The target is Glutaredoxin-related protein 5, mitochondrial, from Bursaphelenchus xylophilus; the sequence shown may be one domain of it: MLRQLFSIAVSQGRRFATTPQLLGNLSPQLKSKIQGLVDQGDVVLFMKGSPEQPMCGFSKTAKMILEFHQIPFKSVDVLVDEDVRNGIKEYSDWPTIPQLYVKGQFVGGSDILLQMHKDGELTEMFQSHGIKSKFSDQDK
The starting binder is a nanobody, numbered sequentially along its chain: QVQLVESGGGLVQPGRSLRLSCAASGYKLRLHVTAWYRQAPGKQRELVASIYPGGITRYADSVKGRFTISRDNGKNTVYLQMNSLKPEDTAVYYCNVHTGGYWGQGTQVTVSS

Structure prediction before any mutation:
Amino acid sequence: MLRQLFSIAVSQGRRFATTPQLLGNLSPQLKSKIQGLVDQGDVVLFMKGSPEQPMCGFSKTAKMILEFHQIPFKSVDVLVDEDVRNGIKEYSDWPTIPQLYVKGQFVGGSDILLQMHKDGELTEMFQSHGIKSKFSDQDK
Amino acid sequence: QVQLVESGGGLVQPGRSLRLSCAASGYKLRLHVTAWYRQAPGKQRELVASIYPGGITRYADSVKGRFTISRDNGKNTVYLQMNSLKPEDTAVYYCNVHTGGYWGQGTQVTVSS
């Protein structure tokens, strides 16, 4: 009883049975969790810290750009879950935080957001996703 | 209506090159993430290369140094230059715009002696 329950409870057969399929990829459980986080709203920012207390300059920049454009967003603080922090980089194939998702799709990090903001393209980008921003009504 | 049309696939010998094209209408590719995926028979579709609005590119490890993704904003077209092709590159190649989940029809690449 204890040894069989230990074998089942340890689920290390999961490592042997499914490990080759999971090596170099997200586990199905982590992928499902990240997909749920990505889908929690129209705009989701994975960041270090929270919008109220960003914990790095890049995360602060990303949140400030979204706020300037009056884009409502949900945030995920990757510092509270190392599996999510590492997993979101593999999910998007993007090596850094922050990461912005719009309607479930990765659109870029702070450098891309800042460049589009400076070029005046960010309003058009959000409009192409069906998301209104501070300046979107100017092009009627 | 968004349309993506891939072209440029074919049968080539190992070590040769191909250039795939993905022409878009109804969508400005410079504003979105565009990617090439591939799917070999019996395998899951895998990401090959991505190009981001700022011109930043990313590659799967299996193609780094051999493949180059690029974009011509004037032609609204994304390219995949495929050099030093190997038999394991054989697949149907798909163009994808991440925004809205748009896919092309696919173009077959076969690398065989």
All structures and binding effects reported here are computed, not measured, and any of them may be wrong.

The first candidate carries L31S/R58Y. In the starting design, binder Leu31, in CDR1, lies against Glu124 on a target helix. Binder Arg58, in CDR2, hydrogen-bonds through its side chain to the backbone of target Asp93 and rests on Trp94 and Pro95, all three in a loop. Introduced into this binder, L31S/R58Y is predicted to be a setback for binding, and the starting design remains the reference. Neither new side chain is placed reliably, so no replacement contacts can be read. Serine offers less nonpolar surface than leucine, which may contribute, but the pair cannot be separated.

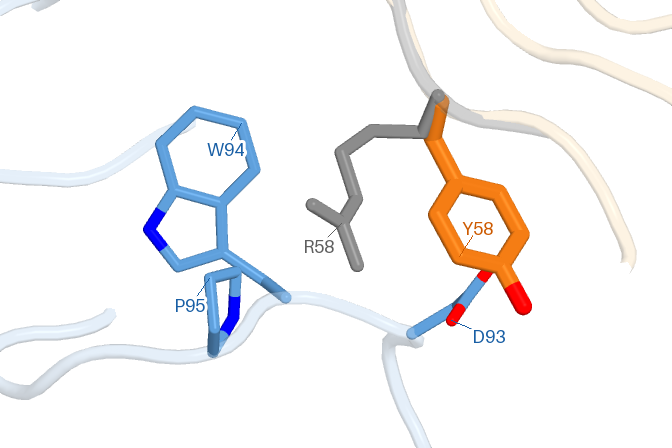
Close-up of R58Y, with the variant laid onto the earlier design's pose; the old side chain is gray, the new one orange, and target residues Asp93, Trp94 and Pro95 are blue. Each close-up shows one of several predicted models, with close polar atoms joined by dashes; the text counts only contacts that most of the models share.

The second candidate is H32F/R58E. Binder His32, in CDR1, hydrogen-bonds to target Ser128 and sits against His129, near the end of a helix; Arg58 has the loop contacts already described. Once H32F/R58E is introduced, the binder becomes a weaker binder by prediction, and the reference stands. The model gives no dependable position for either new residue. Phenylalanine cannot form the side-chain hydrogen bond that histidine makes, and glutamate brings negative charge close to Asp93; either could contribute.

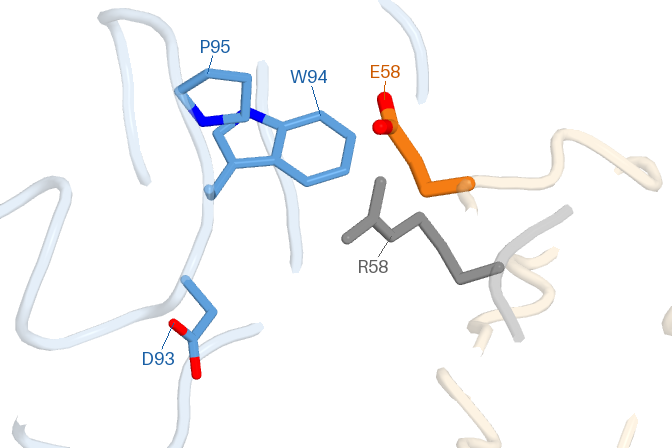
Close-up of R58E, with target residues Asp93, Trp94 and Pro95.

The next candidate, T99H/G100P, changes the tip of CDR3. Binder Thr99 hydrogen-bonds to target His129 and lies against it, while Gly100 only grazes Gln105, on a target strand. Next to the reference, the T99H/G100P variant is predicted to bind the target better, and it becomes the new reference. The pose shifts: His99 now rests on target Tyr91, Pro100 comes close to Gly104, and binder Tyr27 gains a hydrogen bond to Gln105. Histidine's aromatic ring plausibly suits a tyrosine neighbor, though the two swaps arrive together and share the credit.

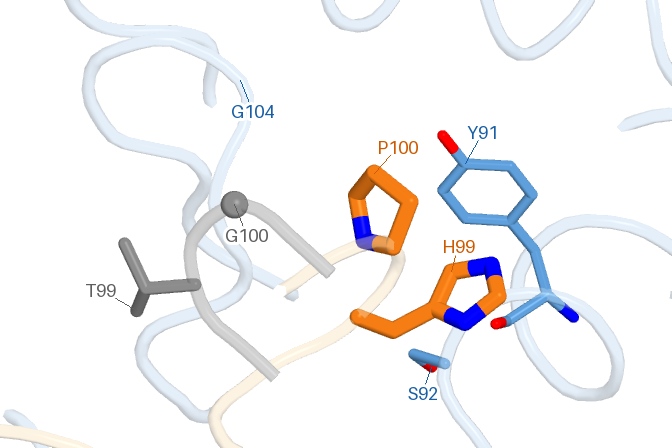
Close-up of T99H and G100P, with the old binder laid onto the new pose and target residues Tyr91, Ser92 and Gly104.

The candidate R30H/R58E alters CDR1 and CDR2 together. Binder Arg30 forms salt bridges with target Glu121 and Glu124, neighbors on one helix, and Arg58 lies over Trp94 and Pro95. Introduced into this binder, R30H/R58E is predicted to be a severe setback for binding, so the reference is unchanged. Neither substitute settles into a trustworthy position. A likely factor is charge: histidine is a weaker partner than arginine for two glutamates, and glutamate reverses the charge at 58.

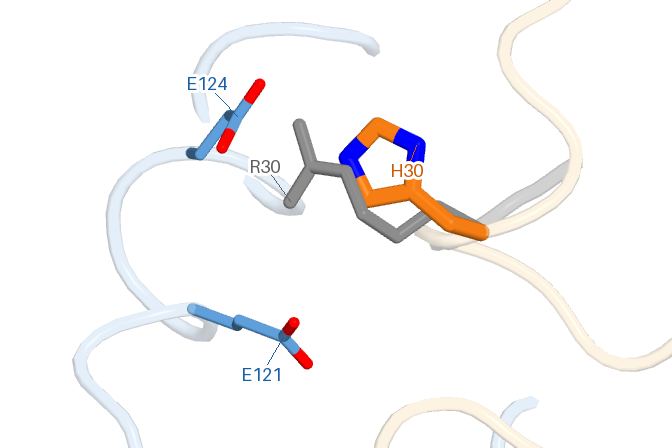
Close-up of R30H, with target residues Glu121 and Glu124.

In the candidate G54K, a CDR2 glycine gives way to lysine. Gly54 has only slight contact with target Gln115, Asp119 and Glu121. Once G54K is introduced, the binder becomes neither a tighter nor a weaker binder, as far as the prediction can tell, and the reference is kept without it. Lys54 does form modelled salt bridges with Asp119 and Glu121 and lies along Gln115 and Met116, while the pose shifts and Arg58 gains a hydrogen bond to the backbone of Asp93. The contacts do not show why these additions bring no predicted benefit.

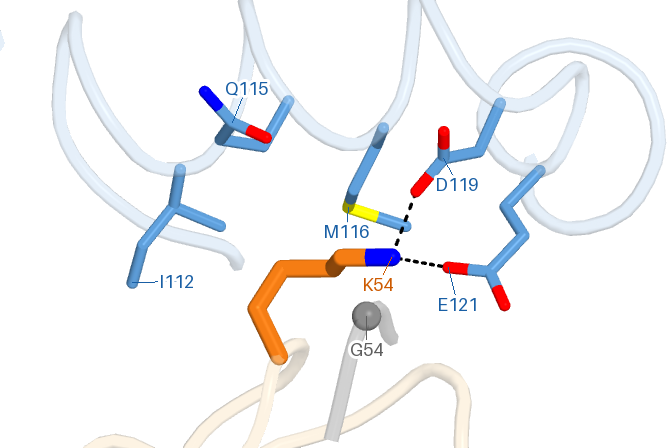
Close-up of G54K, with target residues Ile112, Gln115, Met116, Asp119 and Glu121.

The candidate R30N/P100W again pairs a CDR1 swap with one in CDR3. Arg30 holds its salt bridges to Glu121 and Glu124; Pro100 lightly meets Gly104. Next to the reference, the R30N/P100W variant is predicted to bind the target far worse, and it is dropped. Both new side chains lack a reliable placement. Asparagine has no charge to offer the two glutamates, which probably matters, but the much larger tryptophan may also contribute.

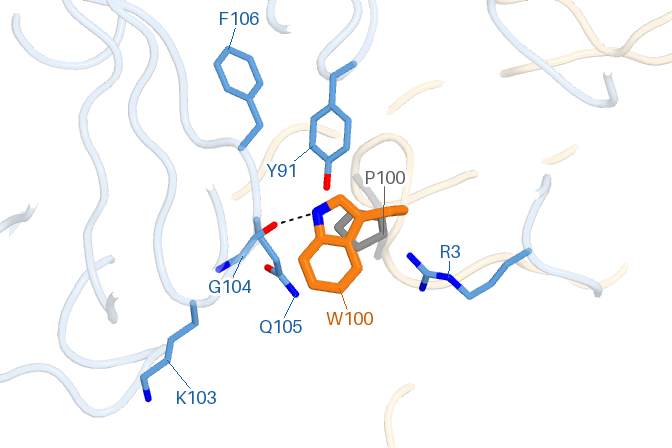
Close-up of P100W, with target residues Arg3, Tyr91, Lys103, Gly104, Gln105 and Phe106.

The next candidate is V33P/R58Y. Binder Val33, in CDR1, makes marginal contact with target Phe106, and Arg58 covers Trp94 and Pro95. Introduced into this binder, V33P/R58Y is predicted to be an improvement for binding and becomes the reference. In a shifted pose, Pro33 rests on Val107, a strand residue, and Tyr58 keeps contact with Trp94 alone. His32 now touches Met125 and hydrogen-bonds to His129, and the backbone of Val97 hydrogen-bonds to Gln105. A nonpolar proline against valine is a sensible match, but this candidate does not show which swap helps.

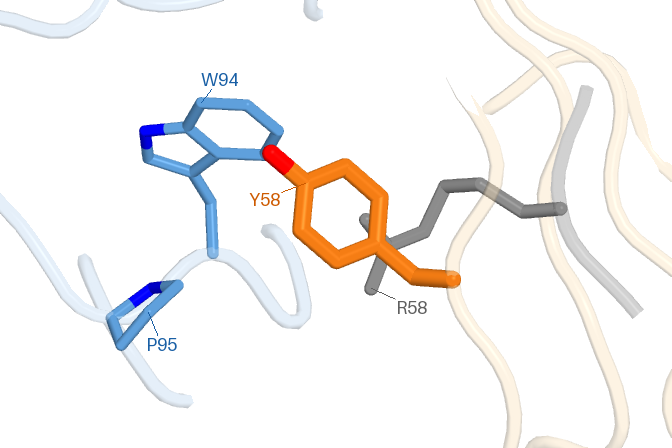
Close-up of R58Y, with target residues Trp94 and Pro95.

The candidate H98K tests a single CDR3 position. Binder His98 shares a backbone-to-backbone hydrogen bond with target Phe106, on a strand, and lies against that residue. Once H98K is introduced, the binder becomes a tighter binder by prediction, and lysine is carried forward. Lys98 keeps both contacts with Phe106 and adds a side-chain hydrogen bond to the backbone of Ser92. The pose shifts, with His32 trading its contacts with Met125 and His129 for a hydrogen bond to Gln105, and Tyr27 losing its own bond to Gln105. Lysine's longer, positively charged side chain probably suits this polar loop, where Asp93 is also close.

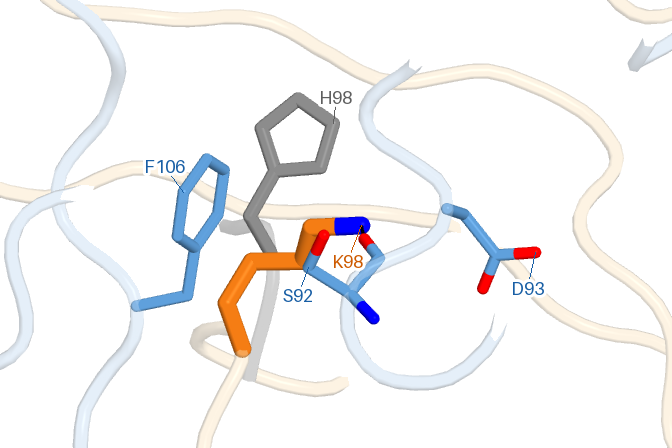
Close-up of H98K, with target residues Ser92, Asp93 and Phe106.

The candidate L31F/Y58F places phenylalanine at two positions. Leu31 now lies against target Glu121, Glu124 and Met125, and Tyr58 against Trp94. Next to the reference, the L31F/Y58F variant is predicted to bind the target far worse and is not retained. The pose moves so that the two sites trade places: Phe31 meets Trp94 and Pro95, and Phe58 meets Glu121, Glu124 and Met125. Pro53 gains contact with Ile112, but the Lys28–Glu124 and Arg30–Glu121 salt bridges and the His32–Gln105 hydrogen bond disappear. Losing those charged pairs is a plausible cause.

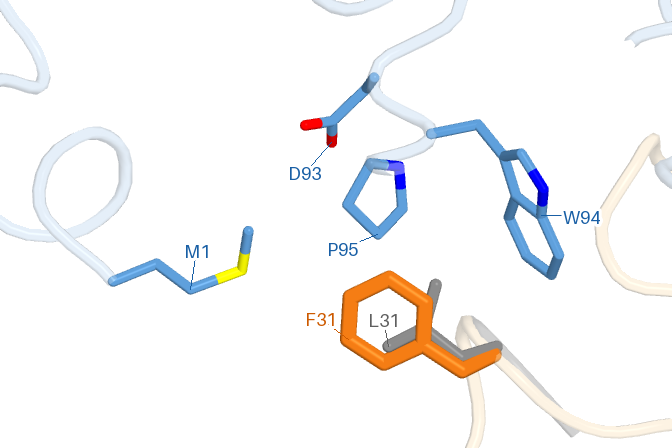
Close-up of L31F, with the old binder laid onto the new pose and target residues Met1, Asp93, Trp94 and Pro95.

The candidate P100A is a lone CDR3 swap. Pro100 has only light contact with target Gln35, Tyr91 and Gly104. Introduced into this binder, P100A is predicted to be a severe setback for binding, and proline stays in the reference. Ala100 has no dependable modelled position. The few contacts proline makes do not account for so large an effect; its rigidity may help hold the loop in shape, but that is a guess.

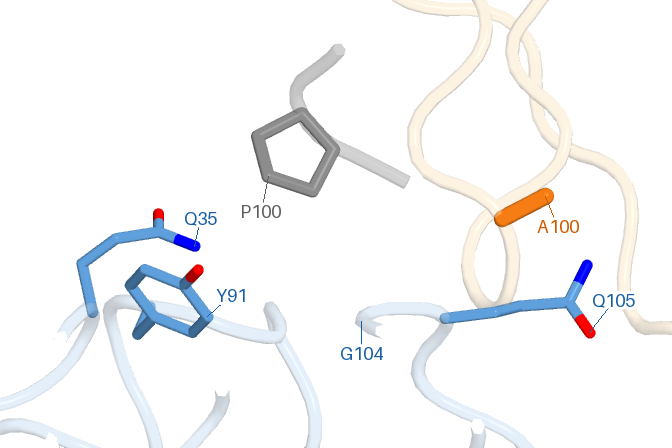
Close-up of P100A, with the variant laid onto the earlier design's pose and target residues Gln35, Tyr91, Gly104 and Gln105.

The candidate L31W/H99Y enlarges two side chains. Leu31 touches Glu121, Glu124 and Met125, while His99 hydrogen-bonds through its side chain to the backbone of target Lys103 and rests on Gly104 and Gln105. Once L31W/H99Y is introduced, the binder becomes a much weaker binder by prediction, and the reference holds. No reliable contacts emerge for either residue. Extra bulk may be hard to fit at one or both sites, but the swaps are not tested apart here.

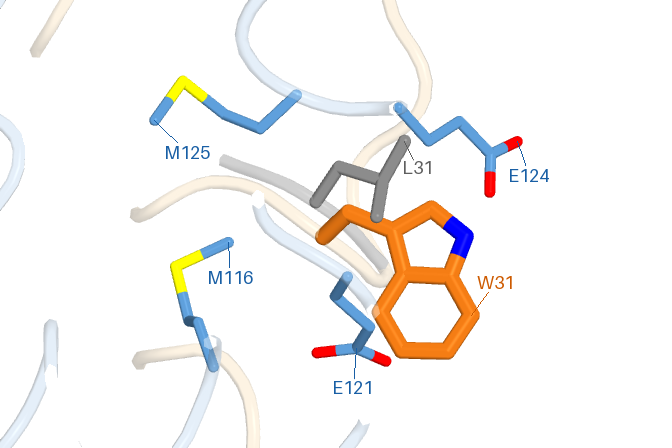
Close-up of L31W, with the variant laid onto the earlier design's pose and target residues Met116, Glu121, Glu124 and Met125.

The candidate P53K/Y59E alters CDR2. Pro53 sits against target Met116, on a helix, whereas Tyr59 has no lasting contact with the target. Next to the reference, the P53K/Y59E variant is predicted to bind the target far worse, and neither swap is kept. The new side chains cannot be placed with confidence. Replacing a nonpolar proline beside methionine with charged lysine is one possible cause; the contribution of Glu59 is unknown.

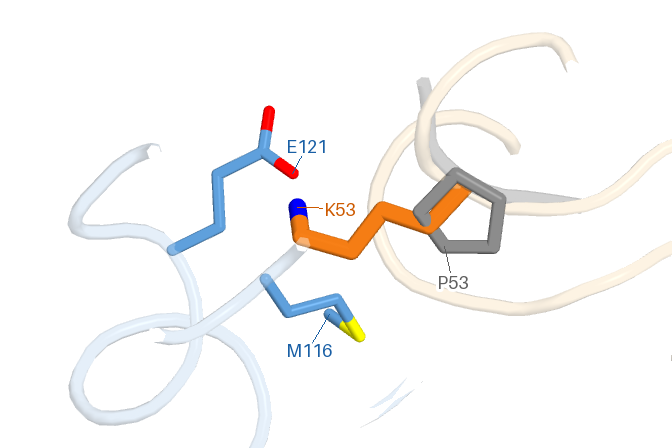
Close-up of P53K, with the variant laid onto the earlier design's pose and target residues Met116 and Glu121.

The candidate R30Y changes CDR1 position 30 on its own. Arg30 is still paired with Glu121 and Glu124 through salt bridges. Introduced into this binder, R30Y is predicted to be a severe setback for binding, and arginine remains. Tyr30 has no trustworthy placement. Tyrosine is large and aromatic but uncharged, so the likely loss is the positive charge facing two acidic residues.

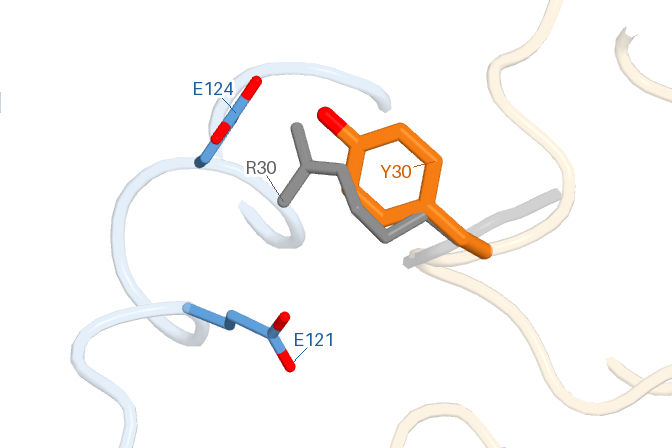
Close-up of R30Y, with the variant laid onto the earlier design's pose and target residues Glu121 and Glu124.

The candidate Y58A trims a CDR2 side chain. Tyr58 lies against Trp94 in the target loop. Once Y58A is introduced, the binder becomes a much weaker binder by prediction, and the reference keeps tyrosine. The model does not settle on a position for Ala58. Alanine is probably too small to cover the tryptophan as tyrosine does.

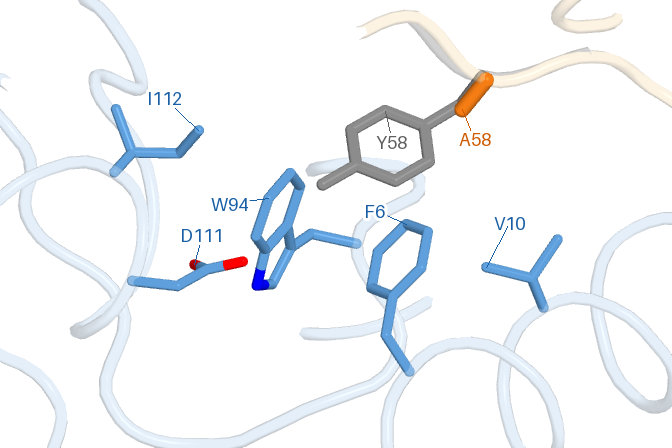
Close-up of Y58A, with the variant laid onto the earlier design's pose and target residues Phe6, Val10, Trp94, Asp111 and Ile112.

The candidate I56F/P100V joins a CDR2 swap to one in CDR3. Ile56 rests on target Ile112, and Pro100 stays in light contact with Gln35, Tyr91 and Gly104. Next to the reference, the I56F/P100V variant is predicted to bind the target far worse and is set aside. The binder adopts a different pose, in which Phe56 reaches Met116, Glu124 and Met125 and Val100 has no lasting target contact. The larger phenylalanine may not fit where isoleucine did, but the effect could equally come from losing proline.

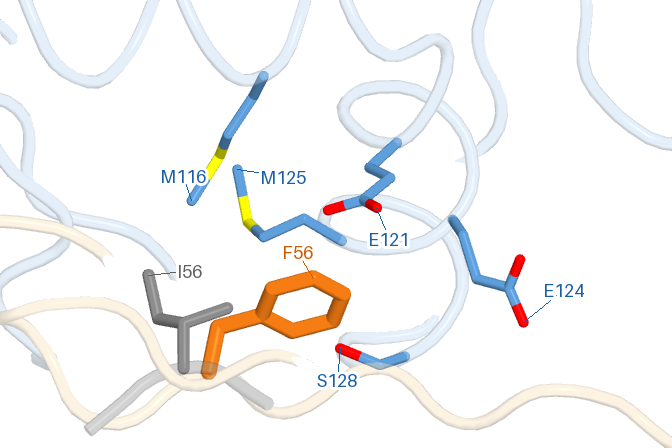
Close-up of I56F, with the old binder laid onto the new pose and target residues Met116, Glu121, Glu124, Met125 and Ser128.

The candidate Y58R puts arginine at position 58, the residue found there in the starting design. Tyr58 contacts Trp94 only. Introduced into this binder, Y58R is predicted to be an improvement for binding and becomes the reference. After a shift in pose, Arg58 covers both Trp94 and Pro95, and Tyr27 regains a hydrogen bond to Gln105. Arginine's long side chain can lie across nonpolar surface, and its positive charge probably suits a site near Asp93.

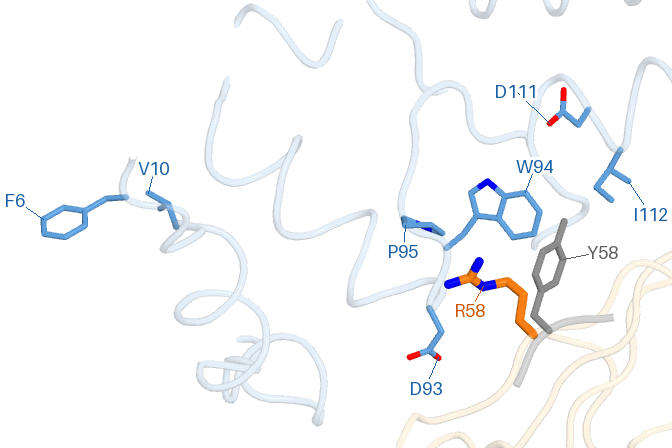
Close-up of Y58R, with target residues Phe6, Val10, Asp93, Trp94, Pro95, Asp111 and Ile112.

The candidate P33Y/Y52D alters CDR1 and CDR2. Pro33 sits on Val107, and Tyr52 spans target Trp94, Phe106 and Ile112. Once P33Y/Y52D is introduced, the binder becomes a much weaker binder by prediction, and the reference is retained. Neither new residue has a reliable position. Placing a charged aspartate among three nonpolar residues is a likely problem, though Tyr33 may share the blame.

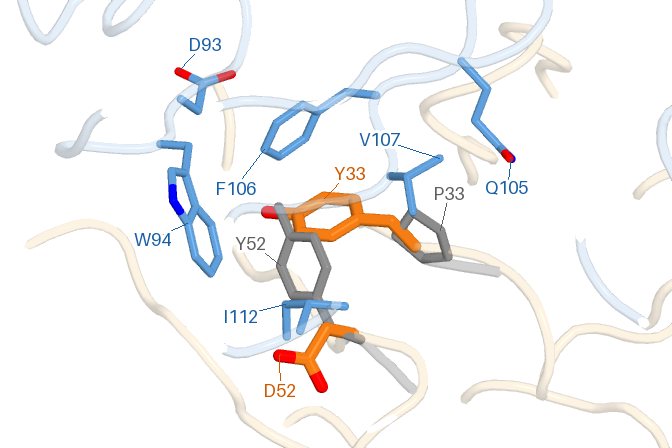
Close-up of Y52D and P33Y, with the variant laid onto the earlier design's pose and target residues Asp93, Trp94, Gln105, Phe106, Val107 and Ile112.

The candidate K98G removes a CDR3 side chain. Lys98 forms a salt bridge with Asp93, a side-chain hydrogen bond to the backbone of Ser92, and a backbone-to-backbone hydrogen bond with Phe106, against which it also lies. Next to the reference, the K98G variant is predicted to bind the target worse, and lysine stays. Gly98 retains only faint contact with Gln105 and Phe106. His99 picks up hydrogen bonds to Tyr91 and Phe106, but His32 and the Val97 backbone lose theirs to Gln105, and Tyr52 leaves Phe106. Glycine has no side chain to replace lysine's charged and polar contacts, which probably outweighs the gains.

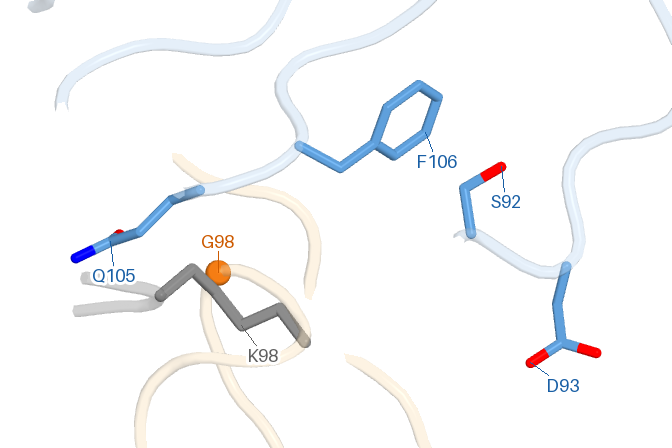
Close-up of K98G, with target residues Ser92, Asp93, Gln105 and Phe106.

The best design overall is the Y58R candidate, which differs from the start by V33P, H98K, T99H and G100P and is predicted to bind far better than it: QVQLVESGGGLVQPGRSLRLSCAASGYKLRLHPTAWYRQAPGKQRELVASIYPGGITRYADSVKGRFTISRDNGKNTVYLQMNSLKPEDTAVYYCNVKHPGYWGQGTQVTVSS

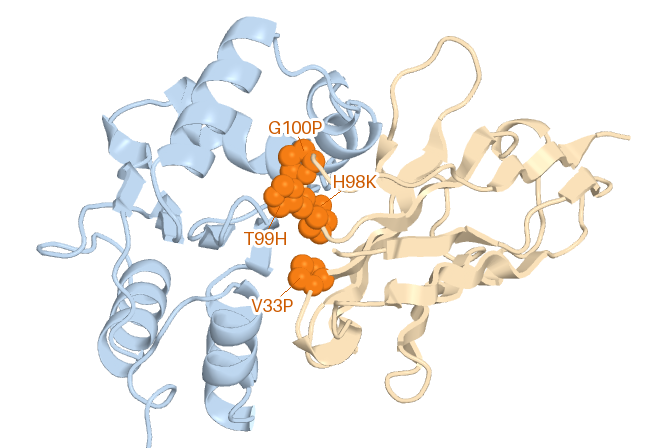
The whole final complex, with the target pale blue, the binder pale orange, and the side chains that differ from the start shown as orange spheres.

The predictions favor a binder that meets this target with three kinds of chemistry. Facing the acidic helix, they favor positive charge. Arg30 pairs with Glu121 and Glu124, and tyrosine alone in its place is predicted to be far worse; histidine and asparagine also fare badly, though each comes with a second swap. Lys28 pairs with Glu124 but is never varied. More charge is not automatically better, since lysine at 54 gains salt bridges without a predicted benefit.

At the Ser92–Pro95 loop, the predictions favor long, positively charged side chains. At 58, arginine is preferred to tyrosine and tyrosine strongly to alanine, each in a single-swap comparison; glutamate appears only in losing pairs. At 98, lysine is preferred to both histidine and glycine, again in single swaps.

Around Trp94, Phe106, Val107, Ile112 and Met116, the final interface uses mostly nonpolar or aromatic residues: Pro33, Tyr52, Pro53 and Ile56. Charge at 52 or 53 and extra bulk at 56 look unwise, but those swaps are tested only in pairs. The same doubt covers Leu31, where serine, phenylalanine and tryptophan all appear in losing pairs, and Pro33, which entered alongside another swap.

At the CDR3 tip, His99 and Pro100 are favored together over the original threonine and glycine. Proline at 100 is worth keeping, because alanine alone is predicted to be far worse, even though the contacts do not explain why. Overall, the predictions advise against removing positive charge near the target's acids, placing negative charge at 58, or trimming the side chains at 58 and 98.